The starting design is a 66-residue minibinder with three helices, set against a phage family protein from Tistrella. All structures and binding outcomes described here come from computation rather than measurement.

Target: MTSHPDGADQAPRVTAADVDAAIVSEHFFTLGDAVSGAAPDRRVTYPASLDRVTVCVLTLHNGWVVTGKSACVSPALFDSDLGRRLARKAAVDKIWPLLGYELACRQSGGNVAWNS

Starting design: MSIVEYIAYLEENIKSPELKEKYDKILDKIAKMQQSPLSEEKYKKFIKRKKKELEKLKKLVEEENQ

Folding the sequences together gives this model.
Amino acid sequence: MTSHPDGADQAPRVTAADVDAAIVSEHFFTLGDAVSGAAPDRRVTYPASLDRVTVCVLTLHNGWVVTGKSACVSPALFDSDLGRRLARKAAVDKIWPLLGYELACRQSGGNVAWNS
Amino acid sequence: MSIVEYIAYLEENIKSPELKEKYDKILDKIAKMQQSPLSEEKYKKFIKRKKKELEKLKKLVEEENQ
Repeated sequence: MTSHPDGADQAPRVTAADVDAAIVSEHFFTLGDAVSGAAPDRRVTYPASLDRVTVCVLTLHNGWVVTGKSACVSPALFDSDLGRRLARKAAVDKIWPLLGYELACRQSGGNVAWNS
Repeated sequence: MSIVEYIAYLEENIKSPELKEKYDKILDKIAKMQQSPLSEEKYKKFIKRKKKELEKLKKLVEEENQ
């Protein structure tokens, strides 16, 4: 059954393509970057572990923002590309329920259906 | 392929909820392991195992999308 108004596949559920289409921008940084960038002259010390915490910021087409993070405890094993992918995945996980709520609103017309 | 390359492929190509759930579980384990105090040797073995799991999942996705 299809109830989505956009004319795509009219799928009855949220898909990965729906999630990808909802994202209009993505940004990455470490907490070390964030602490340094927020300092007035960028002359701040911080624990080295913050350089191994990666944050992903995803902005949706309606301006809503979700974030995700990853953390690696081992300096020797830190892989920035993997950290970015894990942080992004954590942010994307927050999008799925948002789109599910949106779909339910469209399908219900804003009103719950009660059993008799 | 590297683990990152498998992840990139899967993020772009998984369509079914069932394969998405398998993918999510694999990634959750990788994320949790990175926060664990493991030796470099155990980490490399763990990552090698997860790459094989992602490779198997990639094959399932390819079959589903044909």

The binder's first helix rests on target residues D81, L82 and R85. Its second runs past the target's K89 and L86 to a strand and loop spanning A71 to V73, and its third meets the target's L77. Each step makes substitutions in the working design, the best so far, and is judged against it.

Problem: Binder residue V4 lies against the target's D81 and L82. What does V4I do?

Solution: The variant is predicted to bind more weakly, so valine stays. Isoleucine touches the same residues, and the contacts offer no explanation, though its extra carbon may fit less comfortably.

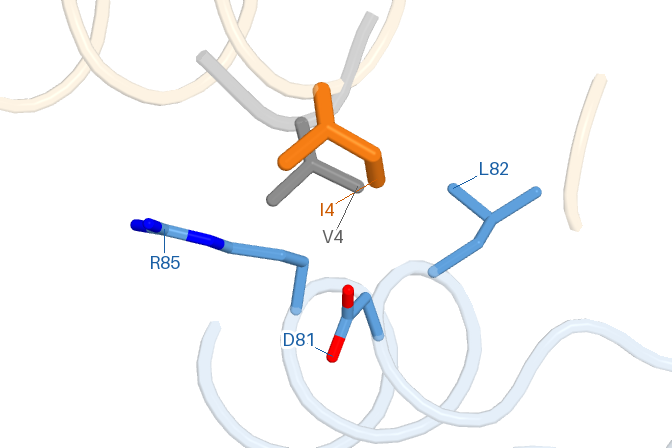
V4I beside target D81, L82 and R85, with the old side chain gray, the new one orange and target residues blue. Each close-up shows one of several predicted models, with close polar atoms joined by dashes; the text follows the consensus of the predictions, so the two can differ.

Problem: The binder's I7 leans on the target's R85. How does I7N fare?

Solution: It is predicted to be highly damaging and is dropped. No reliable bound arrangement emerges. Arginine has a hydrocarbon stem beneath its charged tip, and a short, polar asparagine probably covers that stem poorly.

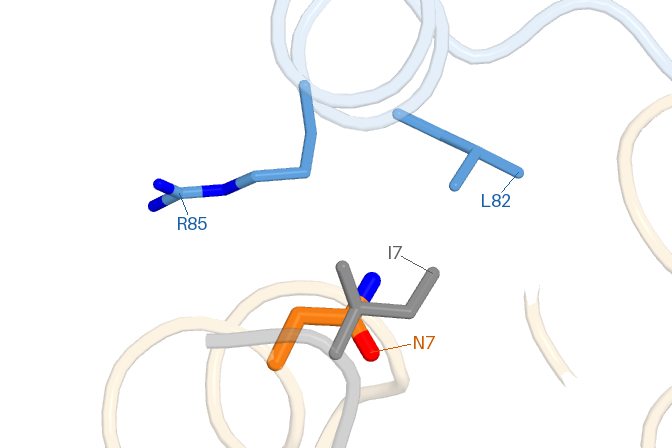
I7N near target L82 and R85.

Problem: In the second helix, D24 forms a salt bridge with target K89, Q34 touches C72 and hydrogen-bonds backbone to backbone with V73, and Q35 touches A71. What comes of D24T+Q34Y+Q35N?

Solution: This is a poorer predicted binder, and it is set aside. Y34 spreads across the target from S70 to L86 and hydrogen-bonds to the backbone of D79, while N35 bonds to that of A71. However, the V73 bond and the salt bridge from position 24 disappear, which may outweigh the broader contact.

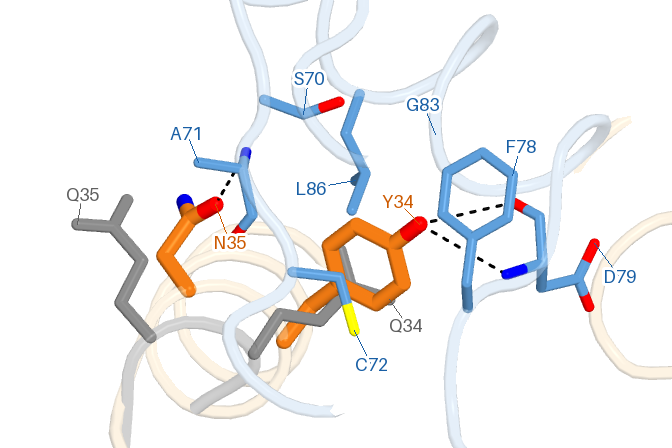
Q34Y and Q35N among target S70, A71, C72, D79 and L86.

Problem: Q34 and Q35 sit at the target's A71 to V73 stretch, and Y43 rests on its L77. What about Q34L+Q35E+Y43K?

Solution: The combination is predicted to bind more tightly and becomes the working design. L34 keeps the V73 backbone bond and adds contact with target L82. E35 gains a salt bridge to K69 and a backbone bond to A71, and K43 still touches L77. Elsewhere, binder E40 now hydrogen-bonds to target S74, while D24 loses its salt bridge. Nonpolar packing at 34 and charge pairing at 35 are plausible contributors, but neither is tested alone.

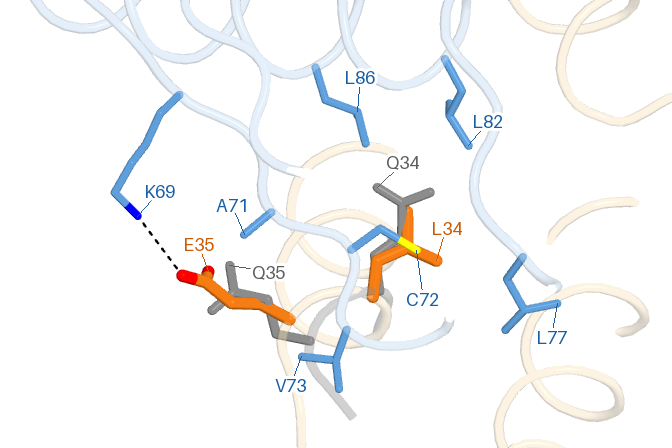
Q34L and Q35E with target K69, A71, C72, V73 and L82.

Problem: Binder E11 pairs with target R85, D24 touches K89, L34 sits on C72 and L82, and I47 meets L77. How does E11K+D24F+L34I+I47V turn out?

Solution: The result is a much poorer predicted binder with no dependable placement on the target, and it is discarded. E11K is a natural suspect because it puts a positive charge beside R85, although the other substitutions could share the blame.

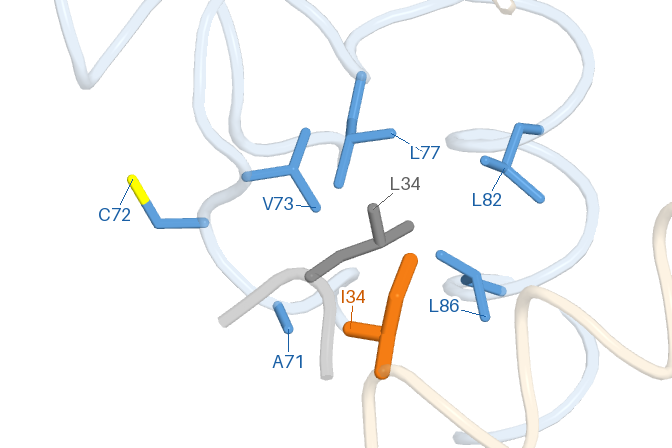
L34I near target C72, V73, L82 and L86.

Problem: I30 grazes the target's L86, L34 covers its C72 and L82, and K44 touches its L77. What is the effect of I30L+L34F+K44R?

Solution: The set is predicted to be tolerated, with no clear gain, so the working design stands. F34 keeps the V73 bond and extends to L86, and R44 stays on L77. Meanwhile binder A31 loses L86, and E35 loses its bonds to K69 and A71. Gains and losses may roughly cancel.

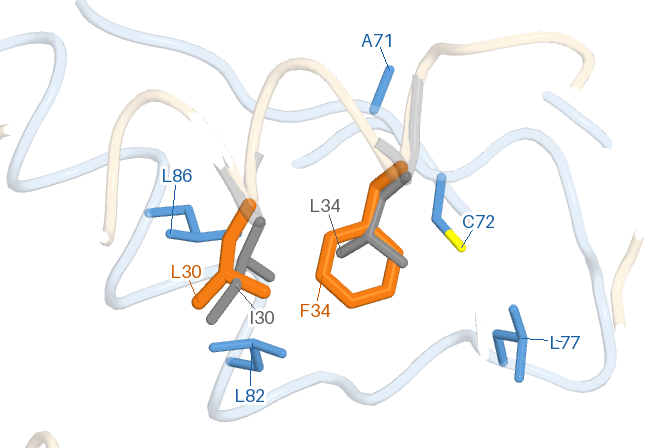
L34F and I30L beside target C72, L82 and L86.

Problem: I7 rests on target R85, A8 brushes it, D24 touches K89 and E40 hydrogen-bonds to S74. Where does I7N+A8V+D24E+E40R lead?

Solution: Predicted binding is far weaker, no convincing complex forms, and the set is dropped. I7N alone had the same effect on the starting design, so it may be sufficient here, which leaves the others hard to judge.

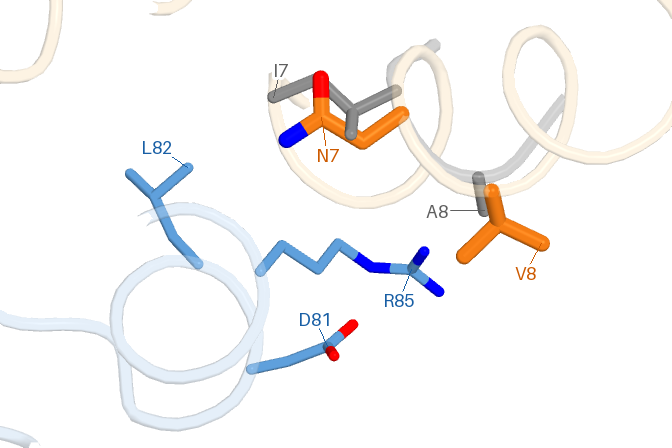
I7N and A8V, overlaid on the earlier design's pose, near target D81, L82 and R85.

Problem: E35 pairs with the target's K69, the loop residue S36 skims its V73, and E40 bonds to its S74. What happens with E35M+S36F+E40S?

Solution: These substitutions are predicted to be very damaging and are not kept. M35 retains only packing on A71, F36 still just skims V73, and S40 finds no lasting partner. Binder K44 and I47 also leave L77. Removing both glutamates probably loosens this end of the interface.

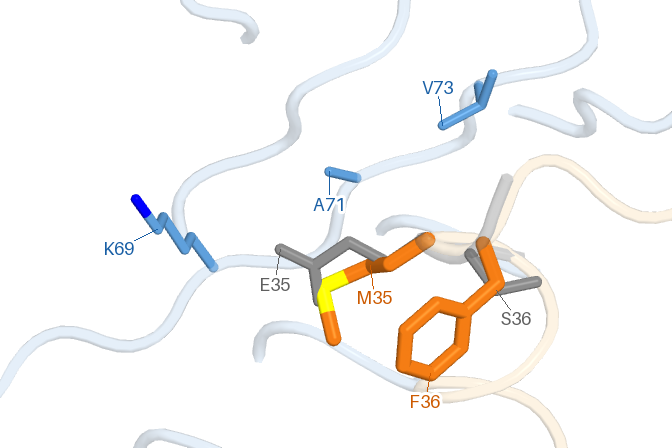
E35M and S36F by target K69, A71 and V73.

Problem: I7 contacts the target at R85. What does I7M bring?

Solution: It is predicted to be advantageous and joins the working design. Methionine keeps R85 and also reaches target L82, although E35's backbone bond to A71 and K44's contact with L77 lapse. A longer, flexible, nonpolar side chain seems well suited to spanning the leucine and the arginine's stem.

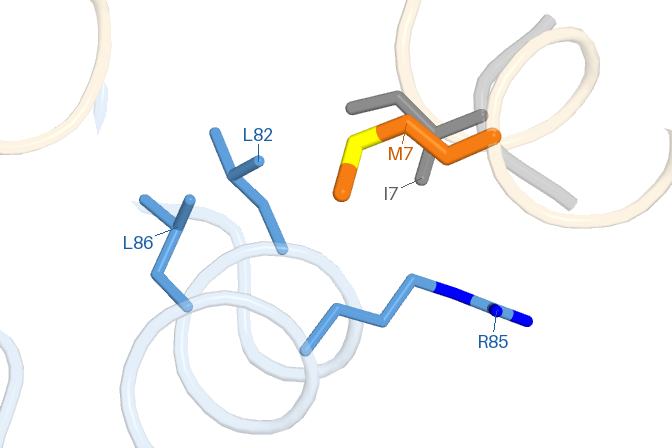
I7M with target L82, R85 and L86.

Problem: K20 now has no regular partner, D28 pairs with target K89 close to D93, I30 grazes L86 and K43 lies on L77. How does K20E+D28E+I30V+K43E compare?

Solution: It is predicted to bind much more weakly and is rejected. E20 makes no lasting contact, V30 still grazes L86 and E43 stays on L77, but E28 loses the salt bridge. The binder's E40 and I47 also lose S74 and L77, respectively. The broken charge pair and a shifted third helix could both matter.

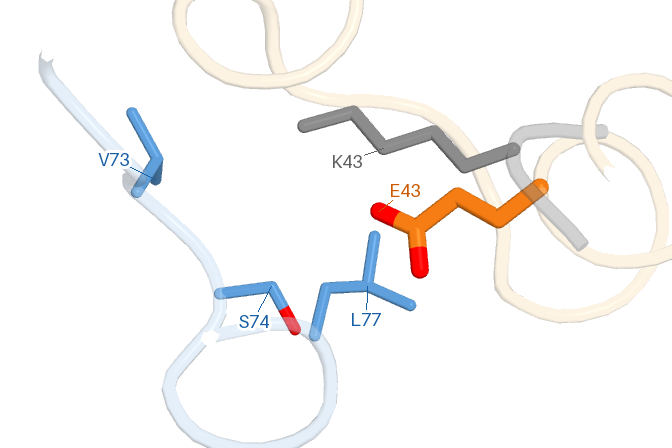
K43E near target V73, S74 and L77.

Problem: E11 pairs with target R85, E21 brushes the target's M1, L34 sits among C72, L77 and L82, and E40 bonds to S74. What follows from E11Q+E21W+L34I+E40M?

Solution: The variant is a far poorer predicted binder and goes no further. Q11 offers R85 a hydrogen bond in place of a salt bridge, and W21 has no stable contact. I34 trades L77 and L82 for A71 and L86, while M40 gives up S74 to lie on A76 and L77. Weaker attraction to R85 and lost coverage of L82 are possible causes.

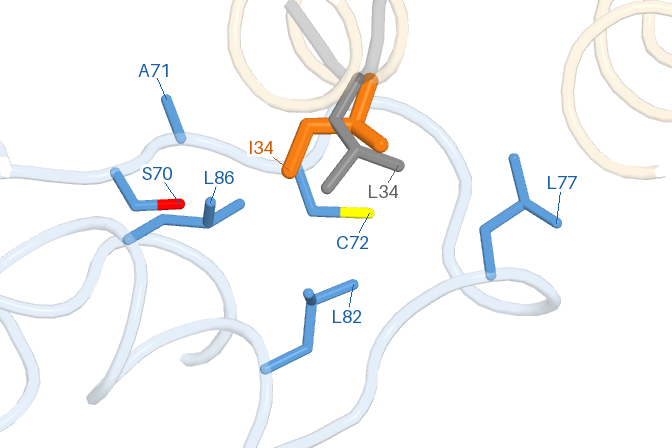
L34I among target A71, C72, L77, L82 and L86.

Problem: A8 and E11 face target R85, L27 rests on L86 and K89, and E35 pairs with K69. What does A8G+E11K+L27F+E35G do?

Solution: It is predicted to be severely damaging, yields no trustworthy pose and is dropped. Both glutamates lose the charge their salt bridges need, and glycine tends to destabilize helices, so several causes are plausible.

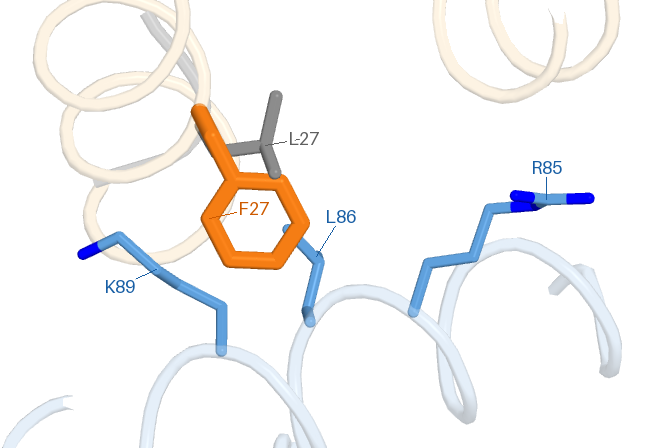
L27F, overlaid on the earlier design's pose, beside target R85, L86 and K89.

Problem: E11, L27 and E35 hold those same contacts, and I47 touches target L77. How about E11R+L27R+E35Q+I47M?

Solution: Much weaker binding is predicted, with the binder's position left uncertain, so nothing carries forward. The new arginines would face the target's R85 and K89, and Q35 cannot form a salt bridge with K69. Charge mismatch is a likely explanation.

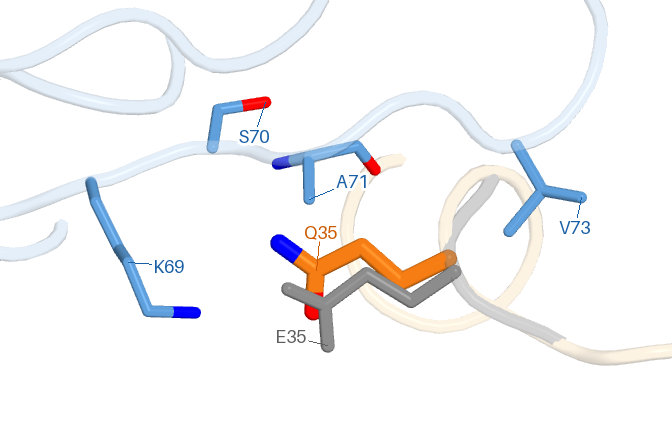
E35Q, overlaid on the earlier design's pose, near target K69, A71 and V73.

Problem: M7 spans the target's L82 and R85. What is the effect of M7Q?

Solution: This is a much poorer predicted binder, lacking any well-defined pose, and methionine stays. Glutamine has a similar length but ends in a polar amide, which suggests that reach is of little use here without nonpolar character.

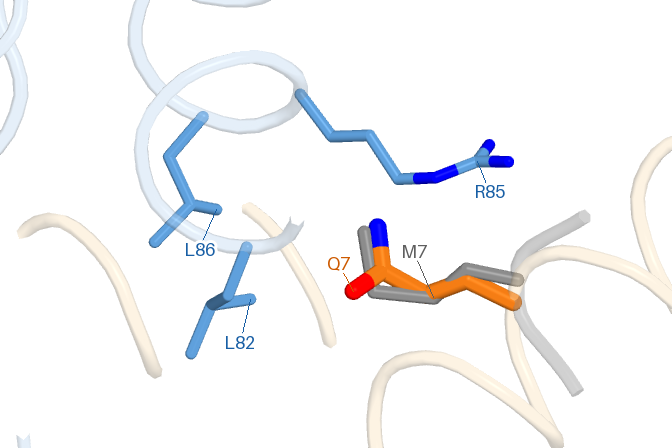
M7Q beside target L82, R85 and L86.

Problem: V4 still lies against the target's D81 and L82. How does V4T fare?

Solution: It is predicted to be tolerated, leaving things about level, and is not adopted at this step. Threonine keeps both contacts, and binder K44 regains L77. Since threonine is close to valine in shape and the larger isoleucine did worse, size may matter more than polarity here.

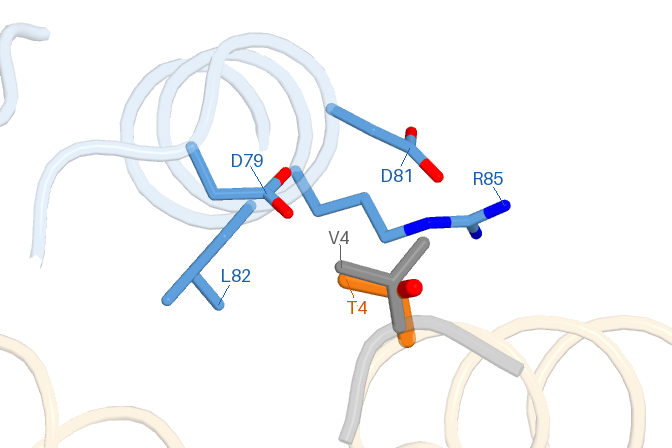
V4T with target D79, D81, L82 and R85.

Problem: E21 brushes target M1, D24 touches K89, L27 covers L86 and K89, and A31 sits on L86. What comes of E21Q+D24Q+L27V+A31D?

Solution: The variant is predicted to bind far more weakly and is discarded. Q21, Q24 and D31 have no consistent partners, and V27 only skims R85. Binder L34 loses C72 and its V73 bond, and I47 leaves L77. Shrinking one nonpolar residue and charging another beside L86 probably unseats the second helix.

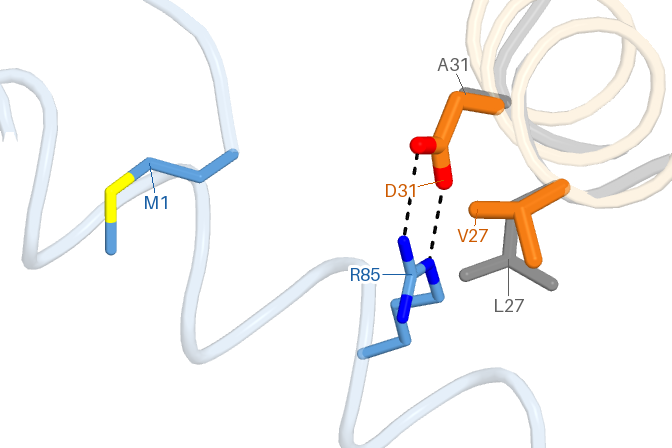
L27V and A31D, with the old binder overlaid on the new pose, near target M1 and R85.

Problem: With M7 resting on target L82 and R85, what does M7H do?

Solution: Histidine is predicted to be strongly damaging and is not retained. It touches R85 but not L82. Binder L34 loses L82 as well, although I3 picks it up. A rigid, polar ring appears to suit this site less well than a nonpolar chain.

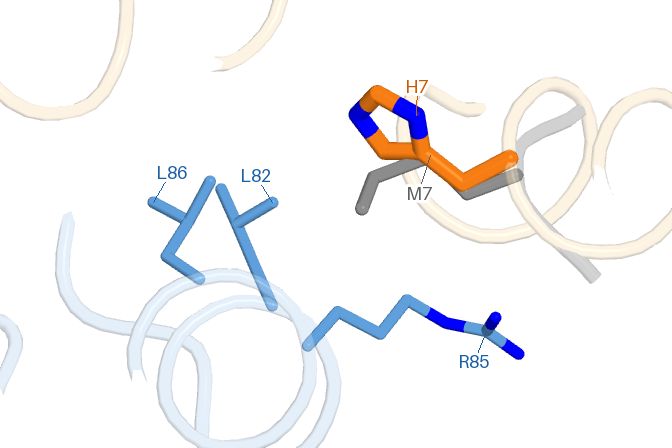
M7H near target L82, R85 and L86.

Problem: V4 touches target D81 and L82, while S2, P37 and F46 have no sustained contact with the target. What happens with S2R+V4T+P37N+F46R?

Solution: This is a better predicted binder and becomes the working design. T4 keeps the same partners, and R2, N37 and R46 remain out of steady contact. Binder E40 adds packing on S74, and K44 returns to L77. V4T alone was neutral, so the gain probably involves the other substitutions, perhaps through the binder's shape or charge. The contacts do not settle it.

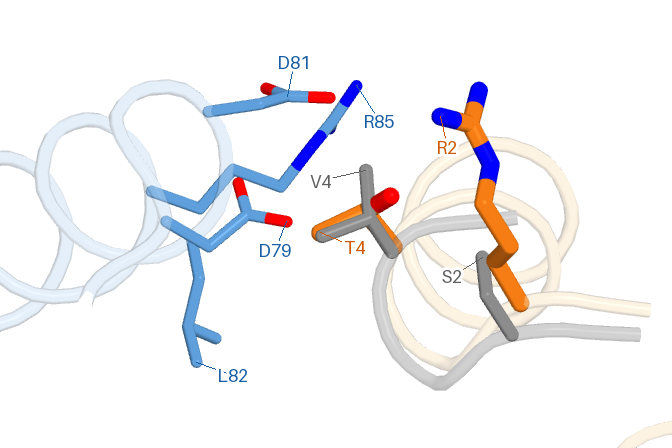
V4T and S2R, shown with target D79, D81, L82 and R85.

Problem: M7 covers target L82 and R85, A8 brushes R85, and E11 forms a salt bridge with it. How does M7S+A8L+E11A turn out?

Solution: It is predicted to bind much more weakly and is dropped. S7 hydrogen-bonds to R85 and L8 lies against it, but A11 hardly reaches it, and both S7 and L34 lack contact with L82. The new interactions apparently cannot replace the salt bridge and the nonpolar packing.

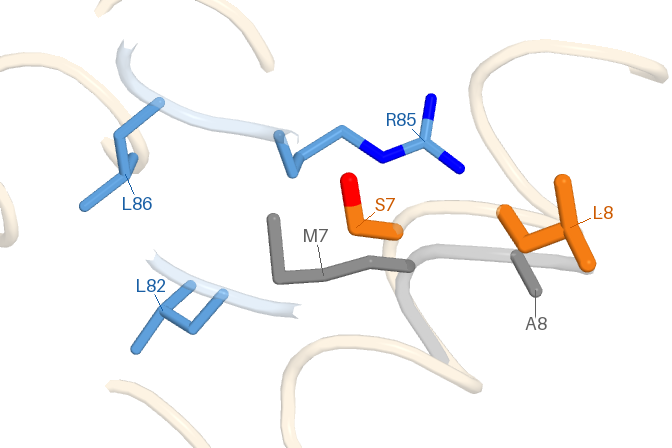
M7S and A8L beside target L82, R85 and L86.

The best design overall carries S2R+V4T+I7M+Q34L+Q35E+P37N+Y43K+F46R. It is predicted to bind far more tightly than the starting design, and its interface is modelled with confidence.

Final design: MRITEYMAYLEENIKSPELKEKYDKILDKIAKMLESNLSEEKKKKRIKRKKKELEKLKKLVEEENQ

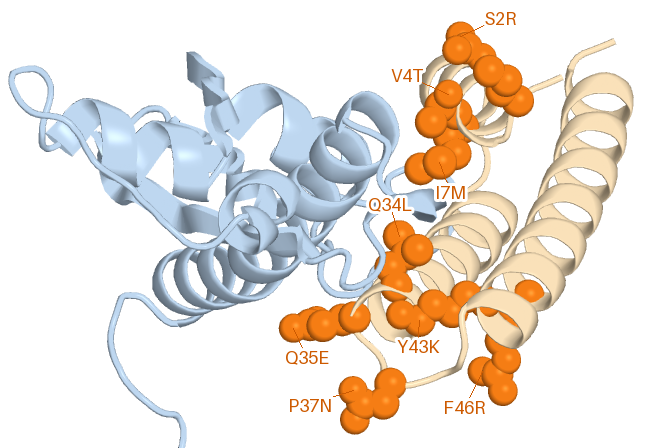
The final complex, with the target pale blue, the binder pale orange and side chains that differ from the start as orange spheres.

The predictions favor a binder that covers the target's L82 and L86 with nonpolar side chains and meets the surrounding positive charges with acidic ones. The clearest evidence is in the first helix, where methionine does best at binder position 7 and a compact valine or threonine suits position 4.

Evidence elsewhere comes from combined substitutions and is less certain. It favors L27 and A31 against target L86, and leucine, or possibly phenylalanine, at 34 on C72 and L82, with the backbone bond to V73 intact. Binder E11, D28 and E35 pair with target R85, K89 and K69, respectively. In the third helix, E40 bonds to target S74, while K43, K44 and I47 gather around L77.

The predictions argue against polar side chains at 7, extra bulk at 4, positive charges facing R85 or K89, and giving up those salt bridges or the packing on L82 in exchange for contacts elsewhere.